Student: The target is glutaredoxin from Pseudomonadota: MQHTEIYFKTWCPYSQNALALLDKKGVSYTAIDVTNDLPRELEMRERTGRTSVPQIFIGELHVGGFDDINALDKSGKLDELLAGEDATVAA

The starting nanobody is: EVQLLESGGGEVQPGGSLRLSCAASGFTFSIDAMSWYRQAPGKQREWVSVITRDGITYYAESVKGRFTISRDNAKNTLYLQMSSLRAEDTAVYYCARLDRRSGGRPQWSWGQGTLVTVKP

The predicted pose of the binder on its target:
């Protein structure tokens, strides 16, 4: 199983939706709260080139935000990535 | 080997002041942003302040105007001057380094912390 990370802000609806999706999948993940944490937010920006939350990684793959992970779930590809199948060839 | 050693914690009355120090070794201190975090009993670790390599400072809203972060690159030392201390400032204070120059995924280094207690 690939390690999943999510950068989020507590008040952000897209962040809340992404966390709920991961919880529904029943996988463990590292939730990185950047709401009031400037160095963690800068880390997210450096890793992703993005300024918005949420930002999700599965292993080394930058999935993107909520719309991106939600699209992967609807296509059935999210389950494959979470299980570690071919995650390194995506992107 | 990266080492961060905090000192200067102790007990203080409300409204008092303390100066925390963090001695750094094992990396090129002058080129990294350095941060202070704190963790109160039973709570999540929270960010307090950061100083960039160029000396630009940022603060969490809860400490703005009361705490001053600084660095002395000749001594490889990070400081936190805390003033107007309140009971809610009671926590273990950690020095932290984010290595943005190692390539790949950024790496964090943490000290073991120094306890600040503000008596109610």
């Amino acid at each position: 199983m690939q390690h999943t990370e999510i950068y989020f802000k507590t008040w952000c609806p897209y962040s809340q939706n992404a966390l709920a999706l991961l919880d529904k999948k029943g996988v463990s993940y590292t939730a990185i709260d950047v709401t009031n944490d400037l160095p963690r937010e800068l880390e997210m920006r450096e890793r992703t080139g993005r300024t918005s939350v949420p930002q999700i990684f599965i292993g080394e793959l930058h999935v993107g935000g909520f719309d991106d992970i939600n699209a992967l779930d609807k296509s059935g590809k999210l389950d494959e990535l979470l299980a570690g199948e071919d995650a390194t060839v995506a992107a | 080997e990266v080492q961060l050693l905090e000192s200067g914690g102790g007990e203080v009355q409300p409204g008092g002041s303390l100066r925390l120090s963090c001695a750094a070794s094992g990396f090129t201190f002058s080129i990294d942003a350095m941060s202070w975090y704190r963790q109160a009993p039973g709570k999540q670790r929270e960010w307090v302040s950061v100083i960039t390599r160029d000396g630009i400072t940022y603060y969490a809203e809860s400490v703005k105007g009361r705490f001053t972060i600084s660095r002395d690159n000749a001594k490889n030392t990070l400081y936190l001057q805390m003033s107007s201390l309140r009971a809610e400032d009671t926590a273990v204070y950690y020095c932290a380094r984010l290595d943005r120059r190692s390539g790949g995924r950024p790496q964090w280094s943490w000290g073991q912390g120094t306890l600040v207690t503000v008596k109610p």

All structures and changes in binding here are computed predictions, unconfirmed by measurement.

The first round changes binder alanine 33 to leucine, numbering sequentially along each chain. What happens?

Tutor: It ranks far higher and becomes the reference, the design we build on and compare against. The starting nanobody has no reliable placement on the target, whereas Leu33, in CDR1, rests against target Leu42. The longer nonpolar side chain probably reaches a hydrophobic spot on that helix that alanine cannot cover.

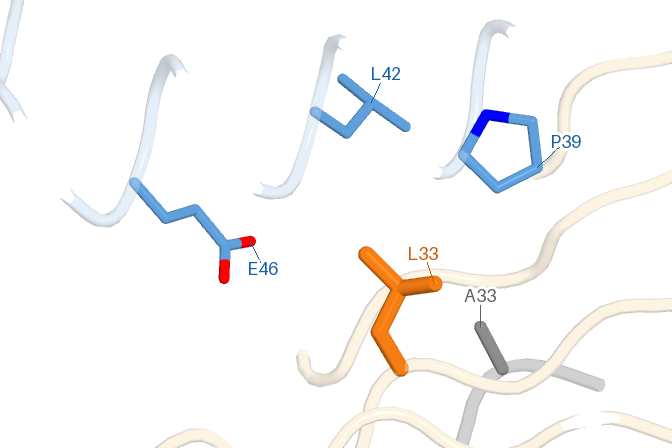
Binder alanine 33 (gray) to leucine (orange), with target Pro39, Leu42 and Glu46 in blue. These views use one predicted model apiece and draw its polar contacts as dashes; the text goes by what most predictions agree on, which may be fewer bonds.

Student: What about arginine 100 to glutamate, in CDR3?

Tutor: The modelled interaction gets much weaker. Arg100 forms a salt bridge with target Glu46. Glu100 still touches that residue but sets one negative charge against another, a likely cause of the drop. The binder also shifts, and its Tyr58 loses target Leu42.

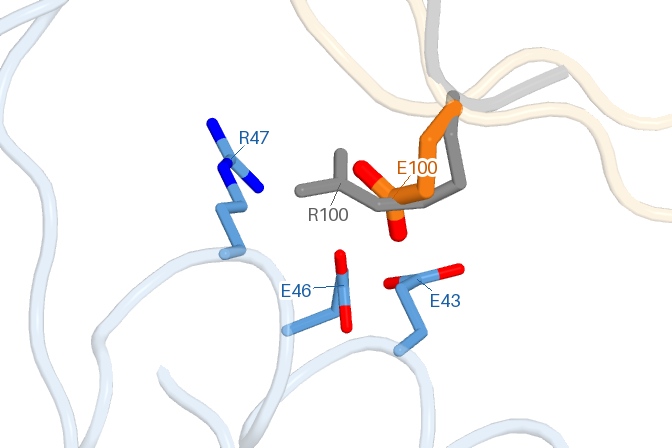
Arginine 100 to glutamate, with target Glu43, Glu46 and Arg47.

Student: And tyrosine 58 to glycine with arginine 100 to histidine?

Tutor: That pair ranks lower. In CDR2, Tyr58 lies against target Leu38 and Leu42, and glycine keeps neither contact. His100 touches target Glu46 without the salt bridge. Binder Leu33 and Val50 also lose target Leu42, and binder Ser35 loses target Pro39. Either replacement could be responsible.

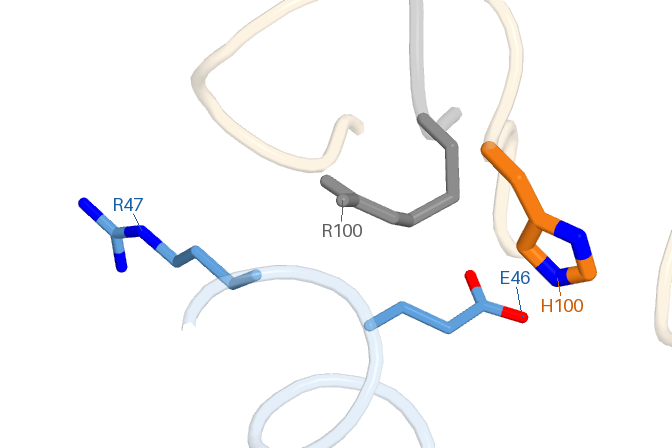
Arginine 100 to histidine, beside target Glu46 and Arg47.

Student: How do phenylalanine 29 to aspartate and arginine 100 to phenylalanine fare?

Tutor: The calculation favors them, and both enter the reference. Position 29, in CDR1, makes no lasting target contact either way. Phe100 gives up the salt bridge but lies against both target Glu46 and Arg47, whose side chains have carbon stretches that can support a ring. Binder Asp32 now sits near the like-charged target Glu46. Broader packing may explain the gain, though the two replacements are not separated.

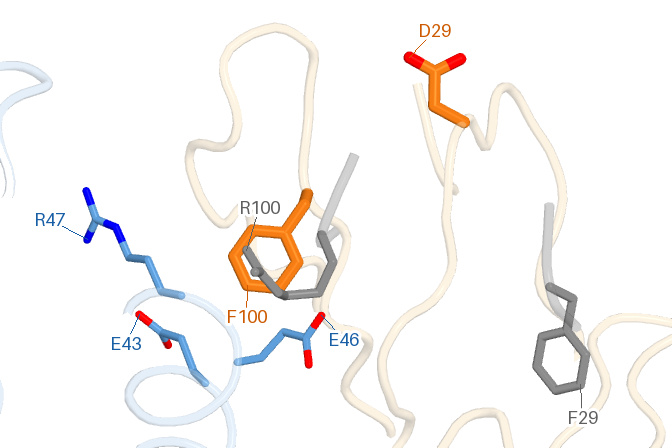
Arginine 100 to phenylalanine and phenylalanine 29 to aspartate, with target Glu43, Glu46 and Arg47.

Student: What does isoleucine 56 to glutamate do?

Tutor: The ranking is essentially unchanged, so the reference keeps Ile56. Neither side chain at this CDR2 position stays in touch with the target, which fits the lack of effect.

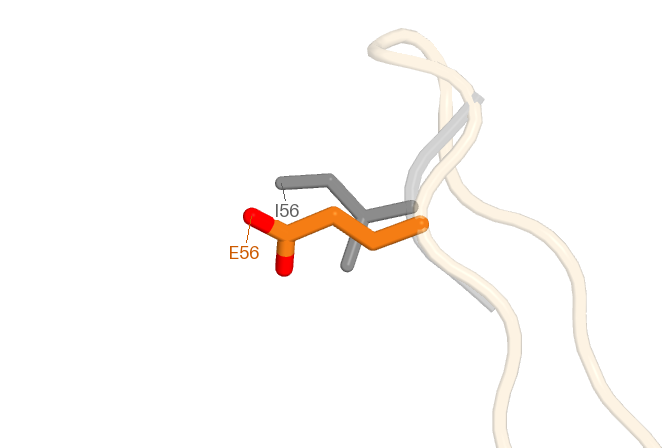
Isoleucine 56 to glutamate, with no target residue near enough to draw.

Student: And tyrosine 58 to histidine?

Tutor: It is inferior by the score. His58 keeps target Leu38 but loses Leu42, suggesting that the smaller, more polar ring covers these leucines less well. Binder Asp32 is no longer close to target Glu46, but any relief from that is not enough.

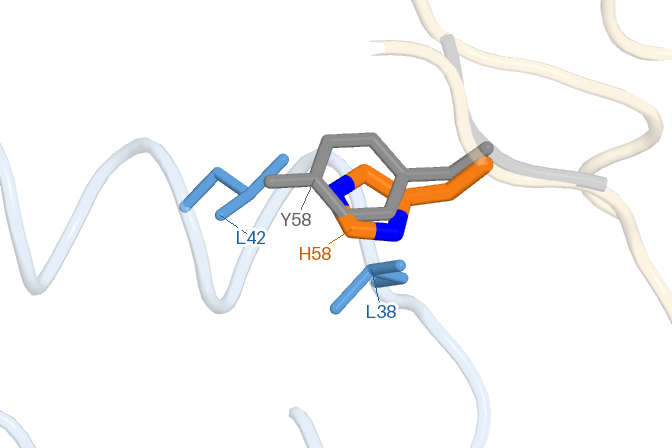
Tyrosine 58 to histidine, with target Leu38 and Leu42.

Student: This round pairs serine 35 to leucine with phenylalanine 100 to tryptophan. What is the result?

Tutor: By the model, the design is far less likely to bind. In the reference, Ser35 of CDR1 meets target Pro39, and Phe100 meets target Glu46 and Arg47. With both enlarged, the binder cannot be placed with confidence. Crowding is plausible, but it could arise at either site.

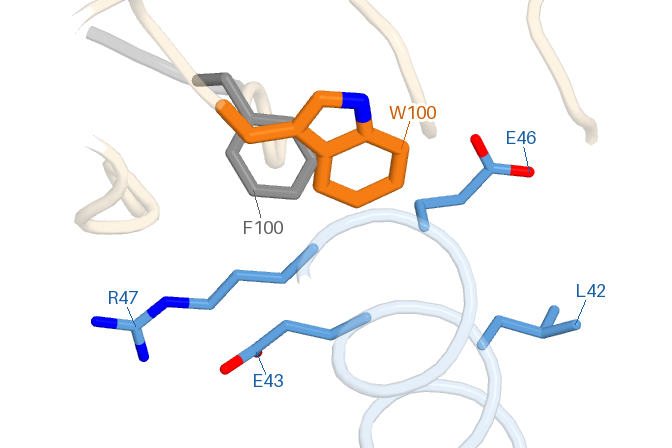
Phenylalanine 100 to tryptophan, near target Leu42, Glu43, Glu46 and Arg47.

Student: What about leucine 33 to tyrosine with tyrosine 58 to methionine?

Tutor: They are strongly disfavored by the calculation. Tyr33 still touches target Leu42, but Met58 loses it and keeps only Leu38. Binder Val50 also loses target Leu42, and binder Ser35 loses target Pro39. Together the replacements seem to loosen the fit over this hydrophobic patch.

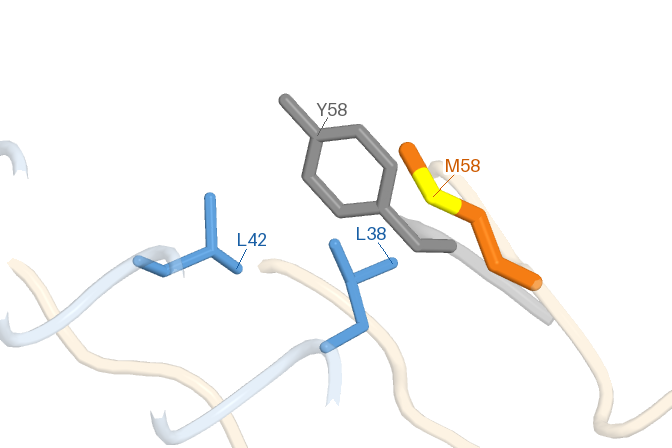
Tyrosine 58 to methionine, with target Leu38 and Leu42.

Student: And tyrosine 58 to leucine on its own?

Tutor: It ranks far lower. Like histidine and methionine, leucine reaches target Leu38 but misses Leu42. Being hydrophobic is apparently not sufficient here, and tyrosine's long, flat shape may be what spans both leucines.

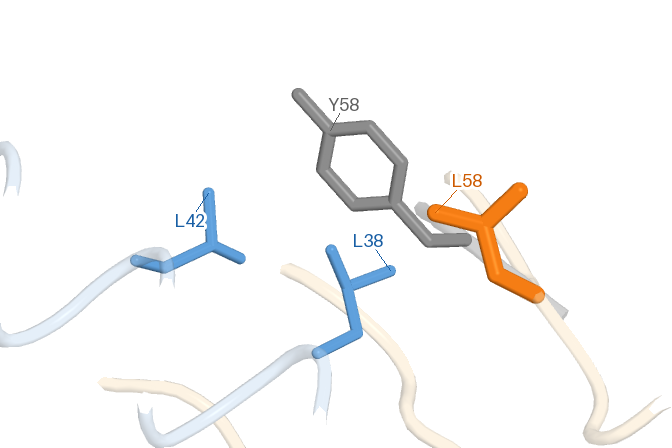
Tyrosine 58 to leucine, beside target Leu38 and Leu42.

Student: How about valine 50 to tyrosine with tryptophan 108 to leucine?

Tutor: The modelled interaction gets far weaker. Val50, in CDR2, sits against target Pro39 and Leu42, while Trp108, in CDR3, covers target Pro39 and Arg40 and hydrogen-bonds to Glu43. The variant has no dependable binding arrangement. Tyrosine may be too bulky, and leucine's side chain cannot make that hydrogen bond, but their separate effects are unknown.

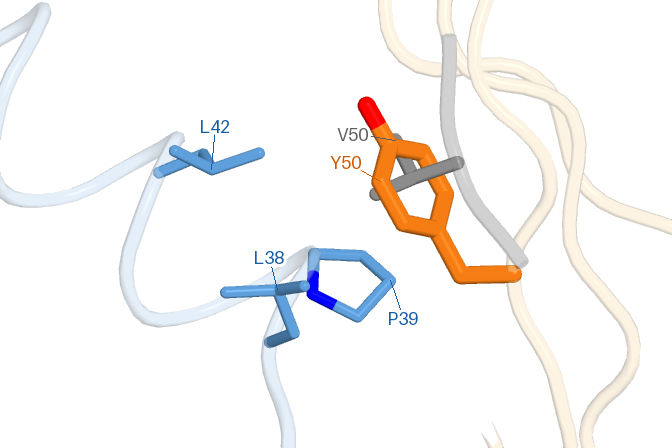
Valine 50 to tyrosine, with target Leu38, Pro39 and Leu42.

Student: What comes of isoleucine 31 to serine and aspartate 32 to serine?

Tutor: The pair is superior by the score, and both CDR1 serines join the reference. Position 31 has no consistent target contact before or after. Asp32 sits close to target Glu46, whereas Ser32 is neutral and makes no regular contact. Less repulsion is a reasonable explanation, although a contribution from Ser31 cannot be excluded.

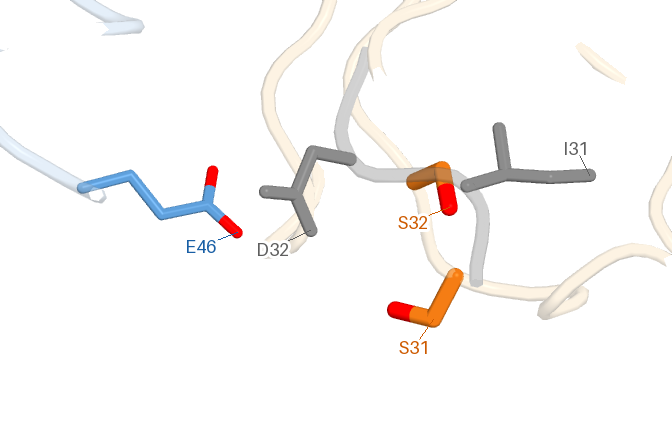
Aspartate 32 to serine and isoleucine 31 to serine, with target Glu46.

Student: And proline 106 to aspartate with tryptophan 108 to tyrosine?

Tutor: That design ranks much lower. Pro106, in CDR3, nestles against target Glu43 and Arg47, and Asp106 trades those contacts for a salt bridge with target Arg40. Tyr108 keeps target Arg40 but loses Pro39 and the hydrogen bond to Glu43. Binder Arg105 picks up target His3, yet the new contacts apparently cannot make up for the lost ones.

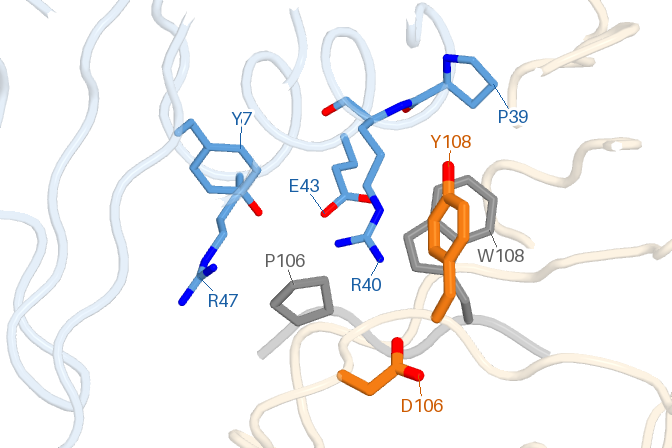
Tryptophan 108 to tyrosine and proline 106 to aspartate, with target Pro39, Arg40, Glu43 and Arg47.

Student: What about serine 35 to aspartate with glycine 104 to alanine?

Tutor: The model makes binding much less likely. The reference has Ser35 against target Pro39 and Gly104, in CDR3, grazing target Arg47, but the variant's placement is uncertain. A charge beside the nonpolar proline could be costly, or the loop may need glycine's flexibility.

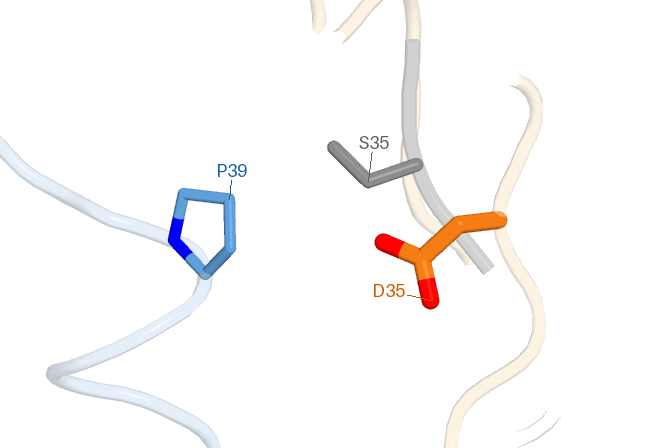
Serine 35 to aspartate, beside target Pro39.

Student: How does valine 50 to methionine do?

Tutor: It is far inferior by the score. Met50 keeps valine's contacts with target Pro39 and Leu42, and binder Leu98 gains target Glu46. However, binder Ser35 loses target Pro39, and the binder's framework Tyr37 loses both its packing and its hydrogen bond with target Asp37. The longer side chain probably pushes its neighbours off the target.

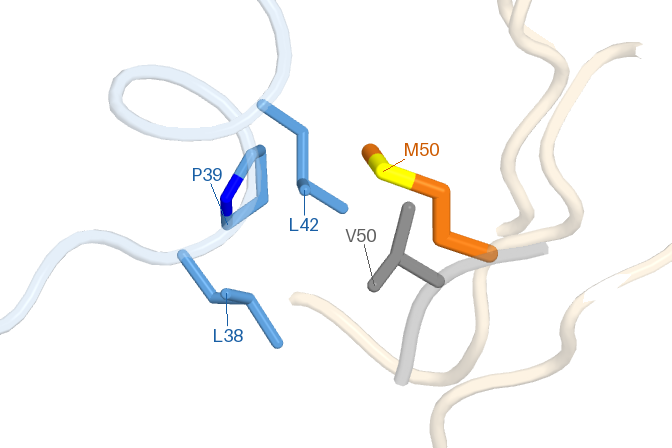
Valine 50 to methionine, with target Leu38, Pro39 and Leu42.

Student: And serine 35 to arginine with glycine 103 to asparagine?

Tutor: The calculation heavily disfavors them. Beforehand, Ser35 touches target Pro39 and Gly103, in CDR3, just brushes target Glu60. Afterwards no trustworthy complex emerges. That happens with leucine, aspartate and arginine at 35, which suggests tight space there, though each comes with a second replacement.

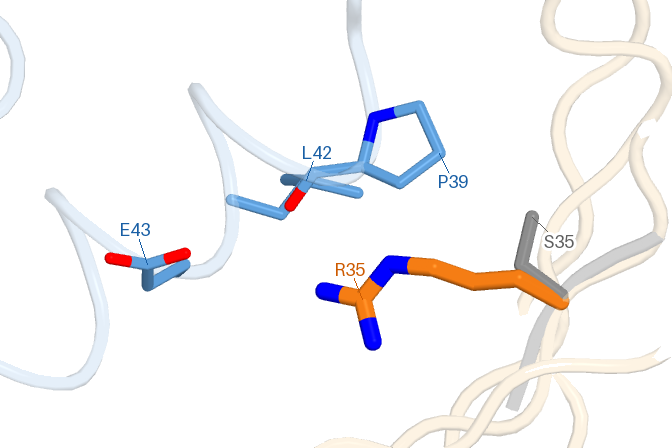
Serine 35 to arginine, laid onto the reference's pose, with target Pro39, Leu42 and Glu43.

Student: What happens with glycine 104 to tyrosine and proline 106 to tyrosine?

Tutor: The modelled interaction gets weaker. Tyr104 only skims target Arg47, as glycine does. Tyr106 touches target Glu46 and Arg47 instead of proline's Glu43 and Arg47, while binder Phe100 loses both its partners. The new ring at 106 may compete with Phe100 for the same surface.

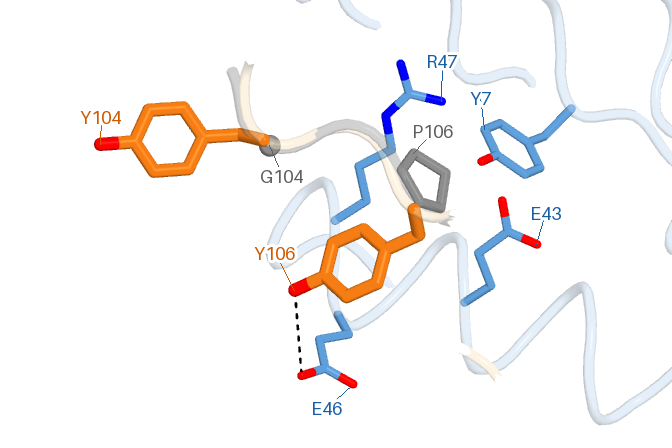
Proline 106 to tyrosine and glycine 104 to tyrosine, with target Tyr7, Glu43, Glu46 and Arg47.

Student: And isoleucine 56 to alanine with proline 106 to tyrosine?

Tutor: This ranks lower. Position 56 remains without a lasting target contact. Tyr106 keeps proline's contacts with target Glu43 and Arg47, but binder Phe100 loses Arg47. Both rounds with Tyr106 disturb Phe100, which points to crowding, although neither tests that tyrosine alone.

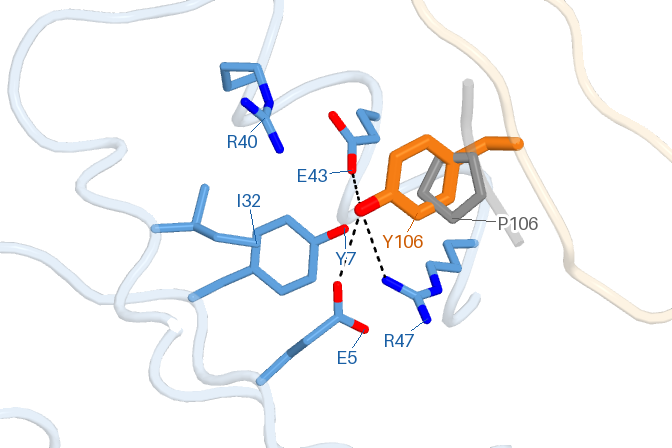
Proline 106 to tyrosine, with target residues including Arg40, Glu43 and Arg47.

Student: What about tyrosine 58 to threonine with tryptophan 108 to lysine?

Tutor: By the model, it is far less likely to bind. The replacements remove the rings that cover target Leu38 and Leu42 on one side and Pro39 and Arg40 on the other, along with tryptophan's hydrogen bond to target Glu43. No reliable placement remains, plausibly because so much packing is gone.

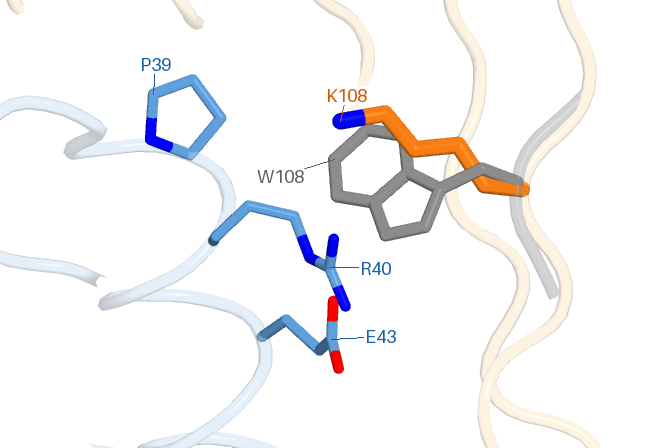
Tryptophan 108 to lysine, laid onto the reference's pose, with target Pro39, Arg40 and Glu43.

Student: Which design comes out best overall?

Tutor: The reference carrying Asp29, Ser31, Ser32, Leu33 and Phe100. It ranks far higher than the start, and its interface is predicted with confidence. Its sequence is: EVQLLESGGGEVQPGGSLRLSCAASGFTDSSSLMSWYRQAPGKQREWVSVITRDGITYYAESVKGRFTISRDNAKNTLYLQMSSLRAEDTAVYYCARLDFRSGGRPQWSWGQGTLVTVKP

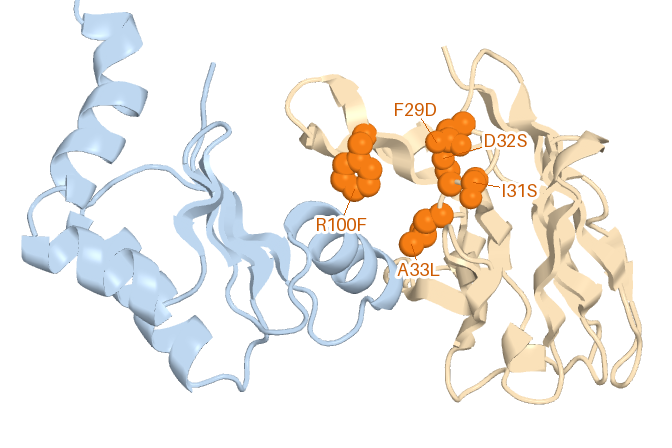
The whole final complex, with the target pale blue, the binder pale orange and side chains that differ from the start as orange spheres.

Student: So what does this target want from a binder?

Tutor: The predictions favor a close, largely nonpolar fit over the target's helical Leu38, Pro39 and Leu42. On the binder, that means leucine at 33, a compact valine at 50, a tyrosine at 58 that spans both leucines, and probably a small residue such as serine at 35. Framework Tyr37 and Trp47, never replaced here, extend the contact to target Asp37.

Around target Arg40, Glu43, Glu46 and Arg47, the favored binder has Trp108 for packing and a hydrogen bond, a compact Pro106, and a phenyl ring at 100. Its Leu98 touches target Glu43 and its Arg53 forms a salt bridge with target Glu46, though neither is varied.

The predictions argue against negative charge near target Glu46, extra bulk at binder positions 35, 50 and 106, and giving up Tyr58 or Trp108. The evidence is firmest for Leu33, Val50, Tyr58 and avoiding glutamate at 100, where single replacements isolate the effect.